# Editing a minibinder against an NTF2-family protein

The binder covers a mixed surface on a nuclear transport factor 2 family protein from Xanthomonadaceae. Strands and helices supply aromatic and aliphatic side chains, with a lysine among them and arginine-bearing loops alongside.

Target sequence: MRTALRSLAFAAALLAVPAAMAQTSDRDAVDRIMQTFLAAYPTADGAAVSQVFHKDGVMIGYSPARGSALLQRTGQELAEGFNGTPAANEDKRKRTYEIVDIAENLAAVRVNLDYPGWRGVDYIVLLKTDGQWQMISKTWTGVLTSNTP

Starting binder, 69 residues: MTNEEIAEEAARLYLKSAEEFKEFVYNTDVPEKVLELVKEIAKNEVPEIKFMLLDGVEYLEELIEEKKK

All structures and outcomes here come from computer prediction, with nothing measured in an assay. Each candidate is compared with the parent, the best design so far. Edited residues always belong to the binder.

## Asn44Thr and Glu48Val

This candidate gives a large predicted loss, and the model cannot place it reliably. In the parent, Asn44 only grazes the target, while Glu48 on helix 4 hydrogen-bonds to target Tyr41 and Tyr115 and forms a salt bridge with Lys138. Valine can do neither, making it the likelier culprit.

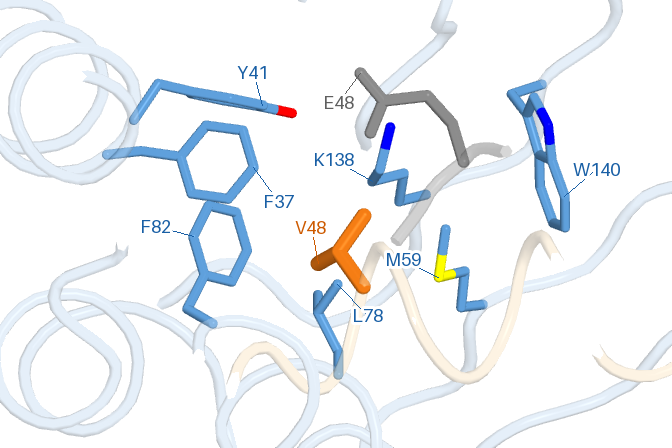
Glu48Val overlaid on the parent's pose near target Tyr41 and Lys138, with the old side chain gray, the new orange and the target blue. These views use one predicted model apiece and draw its polar contacts as dashes; the text goes by what most predictions agree on, which may be fewer bonds.

## Asn44Gly and Val46Thr

Predicted binding is reduced. Gly44 stays peripheral. In the loop before helix 4, Val46 rests against target Tyr41 and Tyr115; threonine gains a hydrogen bond to target Arg93 but loses Tyr115. Nonpolar contact may be worth more here, though glycine could also loosen helix 3.

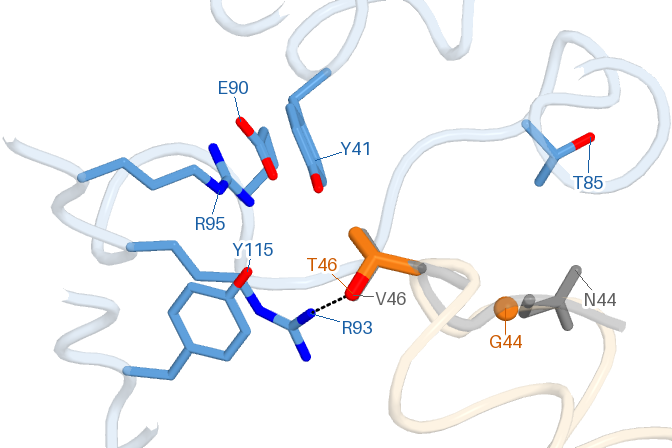
Val46Thr and Asn44Gly near target Tyr41, Arg93 and Tyr115.

## Pro47Ile and Glu48Asp

Predicted binding falls sharply, with no dependable pose. Pro47 starts helix 4 against target Met59, Leu78, Gly81 and Phe82. Isoleucine lacks its backbone-fixing ring, and aspartate, one carbon shorter than glutamate, may not reach the partners of Glu48.

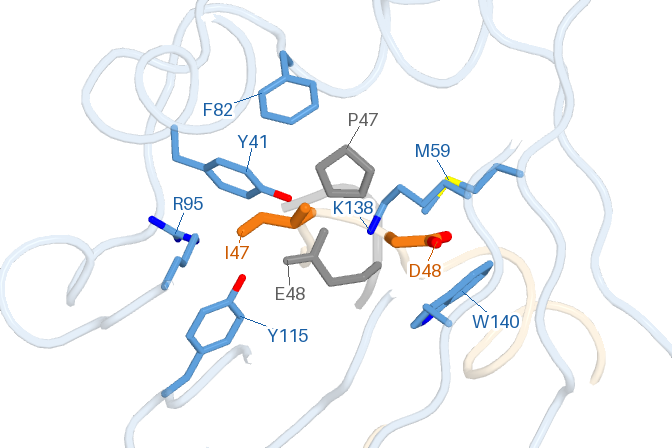
Glu48Asp and Pro47Ile overlaid on the parent's pose near target Tyr41, Phe82 and Lys138.

## Asn44Arg and Lys50Thr

The model finds this candidate much less likely to bind and settles on no convincing complex. Lys50 lies against target Gly81. Short, branched threonine could lose that contact and weaken helix 4, but the bulkier Arg44 is also a possible cause.

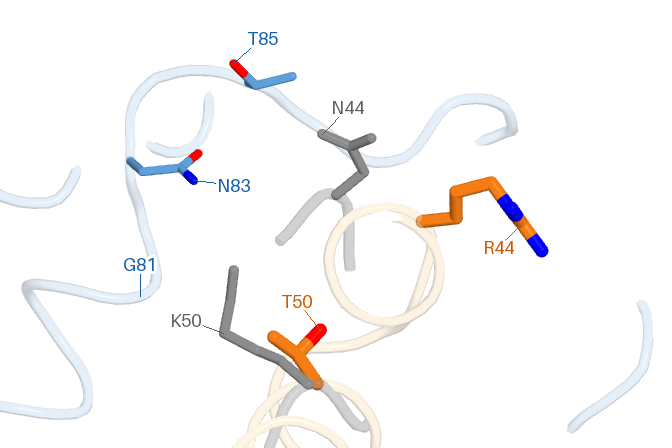
Asn44Arg and Lys50Thr near target Gly81, Asn83 and Thr85.

## Pro47Leu and Lys50Asn

The result is a large predicted loss, with an uncertain pose. Both original residues touch target Gly81, so replacing the compact ring and shortening the lysine may unseat the start of helix 4.

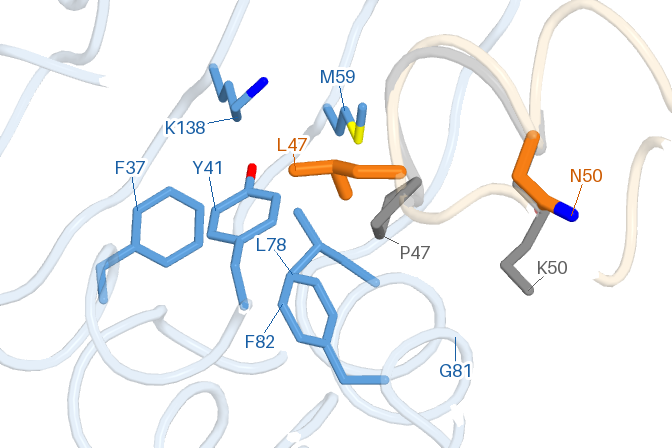
Pro47Leu and Lys50Asn near target Leu78, Gly81 and Phe82.

## Leu15Met and Glu62Arg

Predicted binding is improved, and this candidate becomes the parent. Met15 on helix 1 keeps leucine's contact with target Leu144. Arg62 on helix 4 gives up a salt bridge with target Arg66 and merely brushes Ala65. These contacts do not explain the gain.

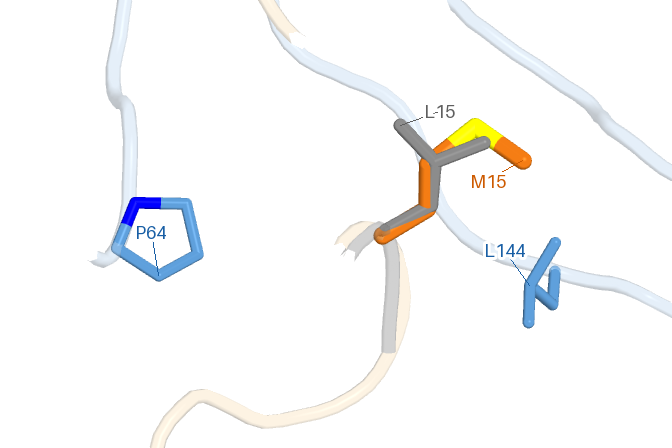
Leu15Met near target Pro64 and Leu144.

## Tyr14Phe and Phe51Leu

Predicted binding is greatly reduced, leaving no trustworthy pose. Phe14 lacks the hydroxyl that lets Tyr14 hydrogen-bond to the target's Ser63–Ala65 loop. On helix 4, Phe51 lies among target Met59, Leu71, Arg73 and Leu78, a space that leucine may underfill.

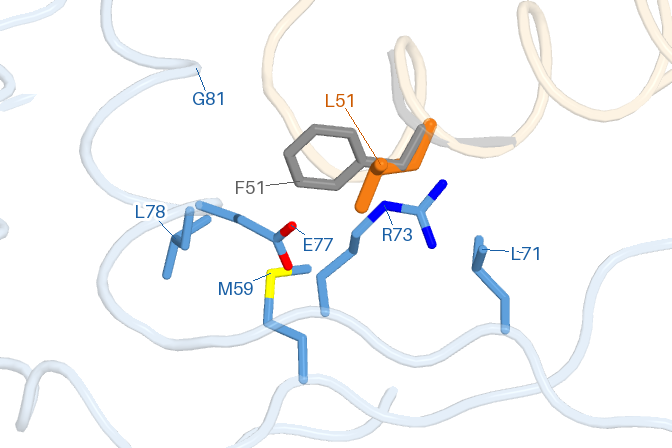
Phe51Leu near target Met59, Leu71, Arg73 and Leu78.

## Asn44Arg and Lys50Arg

This pair brings a predicted gain and is carried forward. Arg44 now contacts target Ala88, with a hydrogen bond between their backbones, and Arg50 hydrogen-bonds to the backbone of target Gly81. Binder Met15 also reaches target Trp118. Since Arg44 is tolerated here, threonine looks the likelier cause of the Asn44Arg and Lys50Thr loss.

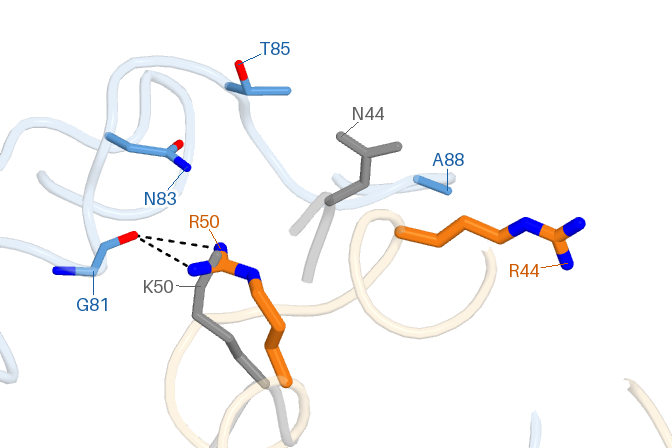
Asn44Arg and Lys50Arg near target Gly81 and Ala88.

## Glu45Ile and Phe51Tyr

By the model, binding is far less likely, and the placement is unreliable. Isoleucine cannot keep the salt bridge from loop residue Glu45 to target Arg93. Tyrosine adds a hydroxyl in the largely nonpolar surroundings of Phe51. Either could be costly.

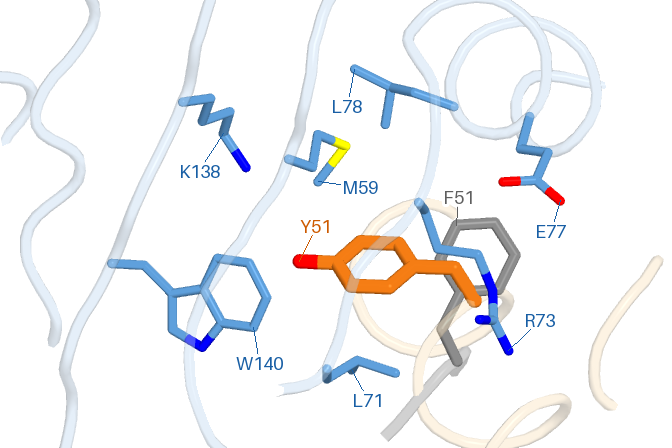
Phe51Tyr near target Met59, Leu71, Arg73 and Leu78.

## Arg12Phe and Ile49Arg

Predicted binding is reduced. Arg12 on helix 1 hardly meets the target, whereas Phe12 lies along target Gly117, Leu144 and the C-terminal tail. However, Arg49 abandons isoleucine's packing against target Tyr115 and Trp118 and brings positive charge near Arg93. Binder Met15 also loses its contacts. Those costs appear to outweigh the added surface.

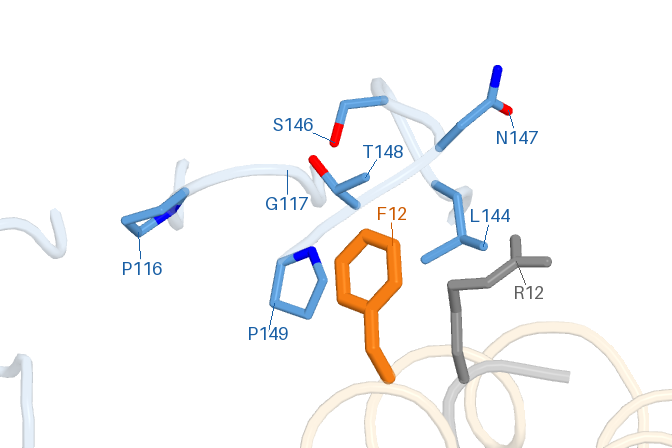
Arg12Phe near target Gly117, Leu144 and Ser146 to Pro149.

## Glu48Asp and Arg50Tyr

A large predicted loss follows, without a credible pose. Aspartate again shortens the reach toward target Tyr41 and Lys138, while tyrosine may not reproduce arginine's bond to target Gly81. Both candidates containing Asp48 fare badly, although neither tests it alone.

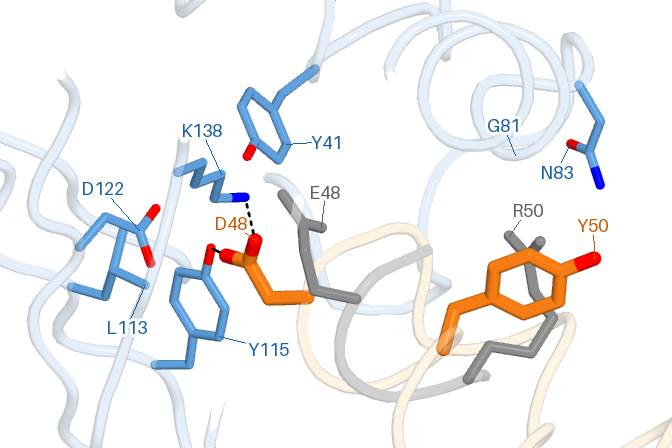
Glu48Asp and Arg50Tyr near target Tyr41, Gly81 and Lys138.

## Met15Leu and Arg62Glu

Restoring these starting residues strongly reduces predicted binding. Glu62 regains its salt bridge with target Arg66, but Leu15 holds only target Leu144 and loses Trp118. Binder Glu48 also loses target Trp140 and sits near the like-charged Asp122. Methionine's longer, flexible chain may help seat the whole interface.

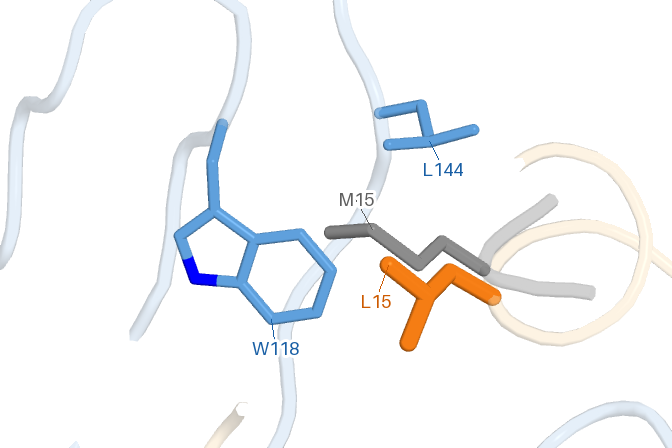
Met15Leu near target Trp118 and Leu144.

## Ala18Phe and Ile49Tyr

This candidate is less likely to bind, by the model. Phe18 on helix 2 adds target Ala65 to alanine's contact with Pro64, but Tyr49 makes no lasting contact. As with Arg49, the packing against target Tyr115 and Trp118 disappears, suggesting that compact isoleucine fits these rings better.

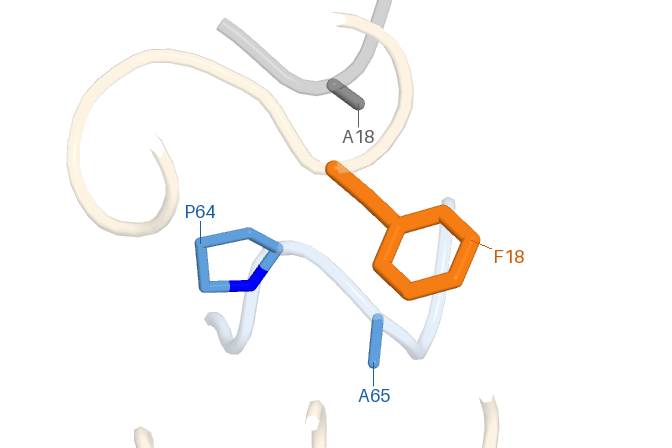
Ala18Phe near target Pro64 and Ala65.

## Met52Trp and Glu58Asp

Predicted binding drops steeply, and the pose is unresolved. On helix 4, Glu58 has no stable target partner, while Met52 fits against target Pro64 and Trp140. A rigid tryptophan probably crowds that space.

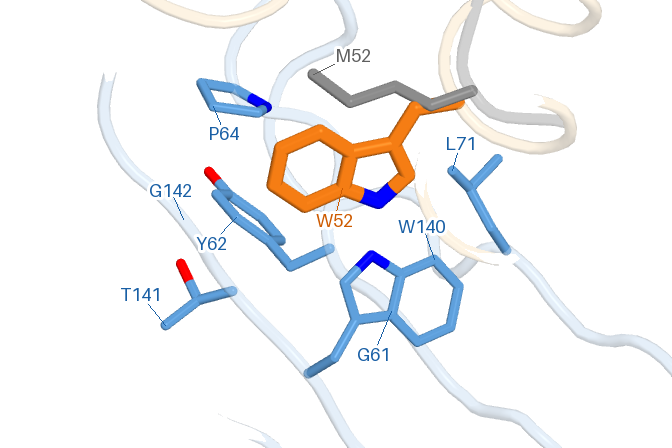
Met52Trp near target Pro64, Leu71 and Trp140.

## Tyr14Leu and Val30Ile

Predicted binding is improved, making this the new parent. Leu14 gives up tyrosine's hydrogen bond to target Ser63 but packs against Ala65 and bonds to it backbone to backbone. Binder Ala18 forms a similar bond with target Pro64. The smaller side chain may let this loop settle against the binder, though an indirect effect from loop position 30, which has no persistent target contact, remains possible. The Tyr14 hydroxyl is evidently dispensable here, shifting suspicion for the Tyr14Phe and Phe51Leu loss toward Leu51.

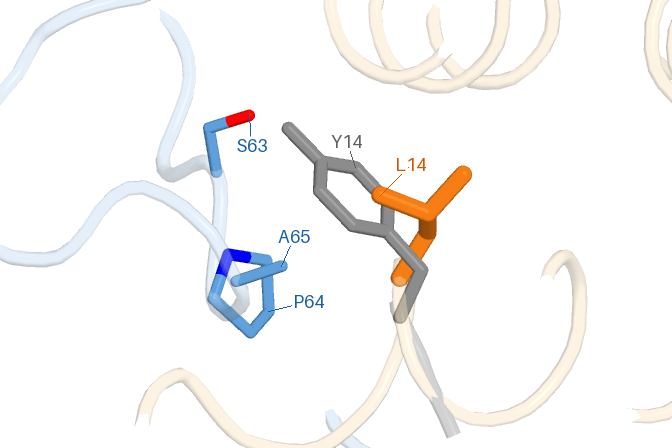
Tyr14Leu near target Ser63, Pro64 and Ala65.

## Leu14Tyr and Met15Leu

These reversions produce a large predicted loss. Tyr14 keeps the backbone bond to target Ala65 and adds contact with Ser63 and Arg66, but Leu15 loses target Trp118. Binder Glu48 again leaves target Trp140 and approaches Asp122. The repeated pattern points toward position 15 without isolating it.

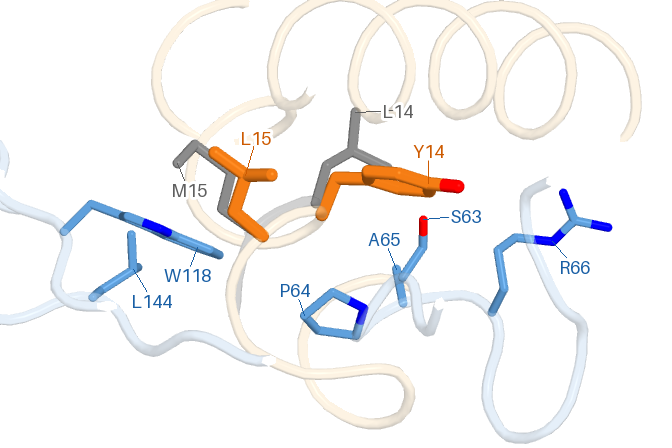
Leu14Tyr and Met15Leu near target Ala65, Trp118 and Leu144.

## Glu45Arg and Tyr59Arg

The model makes binding much less likely and finds no reliable arrangement. Glu45 pairs with target Arg93, and Tyr59 on helix 4 rests against target Arg66. Both edits would put positive charge beside an arginine, so repulsion is a plausible cause.

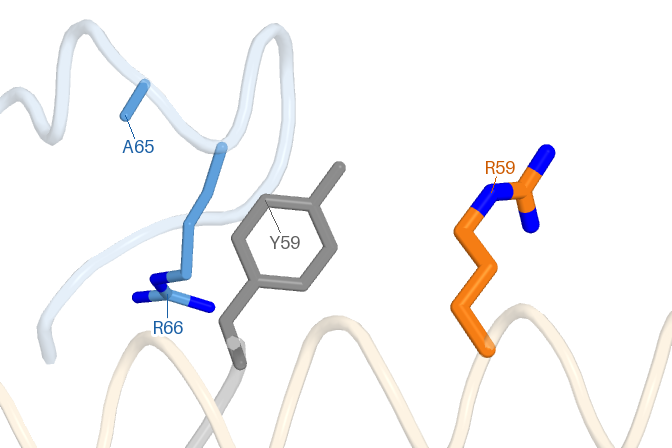
Tyr59Arg overlaid on the parent's pose near target Ala65 and Arg66.

## Ala18Met and Tyr59Asp

Predicted binding is greatly reduced. Met18 extends its contact from target Ala65 to Arg66 and Gly67, and Asp59 trades ring packing for a salt bridge with Arg66. Elsewhere, binder Arg44 loses its bond to target Ala88, and binder Val46 loses target Arg93 and Tyr115. The local additions may shift the binder at the expense of its other edge.

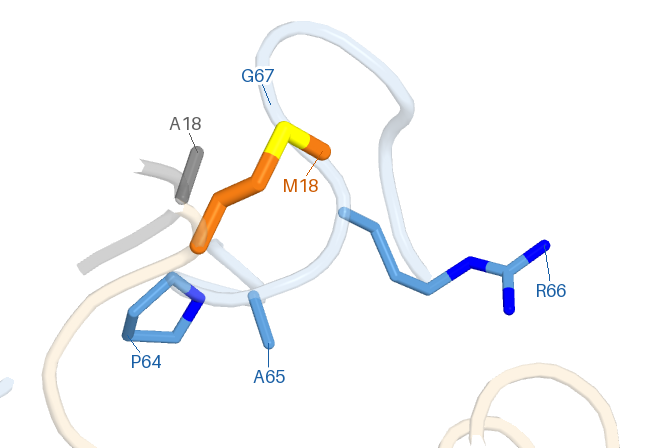
Ala18Met near target Pro64, Ala65, Arg66 and Gly67.

## Leu13Phe and Phe51Ala

This candidate shows a large predicted loss. Position 13 on helix 1 goes from grazing target Ala65 to no consistent contact. Ala51 only skims target Leu71, Arg73 and Trp140, where phenylalanine packs against Leu71, Arg73 and Leu78. The space left by the ring is the likelier cause.

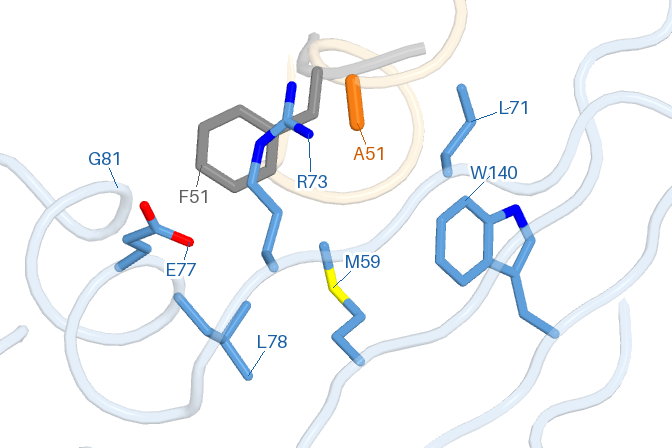
Phe51Ala near target Leu71, Arg73, Leu78 and Trp140.

## What this target wants from a binder

The best design carries Tyr14Leu, Leu15Met, Val30Ile, Asn44Arg, Lys50Arg and Glu62Arg. Its predicted binding is greatly improved over the start, and the model is confident in its interface.

Final sequence: MTNEEIAEEAARLLMKSAEEFKEFVYNTDIPEKVLELVKEIAKREVPEIRFMLLDGVEYLERLIEEKKK

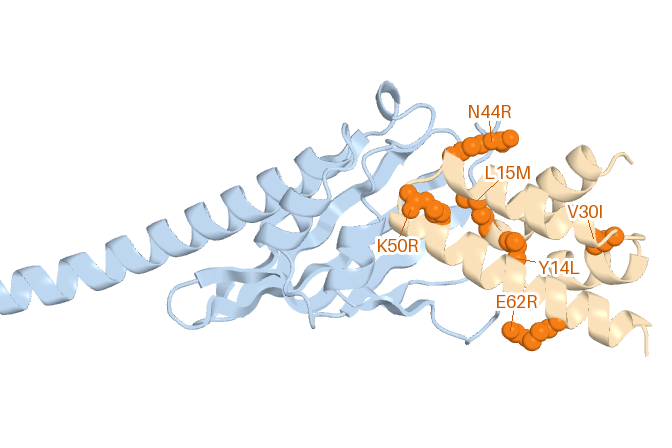
The final complex, with the target pale blue, the binder pale orange and side chains that differ from the start as orange spheres.

Edits always come in pairs, so preferences at single positions are inferences. The predictions favor an interface centered on helix 4. Binder Glu48 supplies an acid long enough to reach target Tyr41 and Lys138. Around it, binder Val46 and Ile49 offer compact nonpolar groups to the target's aromatic rings, Pro47 fits against target Gly81 and Phe82, Phe51 lays an unsubstituted ring against target Leu71, Arg73 and Leu78, and flexible Met52 meets target Trp140.

At the edges, the model favors binder Met15 against target Trp118 and Leu144, with Leu14 and small Ala18 along the target's Pro64–Ala65 loop. Binder Arg44 and Arg50 engage the target backbone at Ala88 and Gly81. The binder's acidic Glu45 and Asp55 complement target arginines, and its Tyr59 rests against target Arg66.

The predictions argue against shortening binder positions 48 and 50, changing the rings at 47 and 51, adding bulk at 18, 49 or 52, and placing positive charge at 45, 49 or 59. An extra salt bridge or a wider contact patch is no guarantee of a predicted gain when existing contacts are lost in exchange.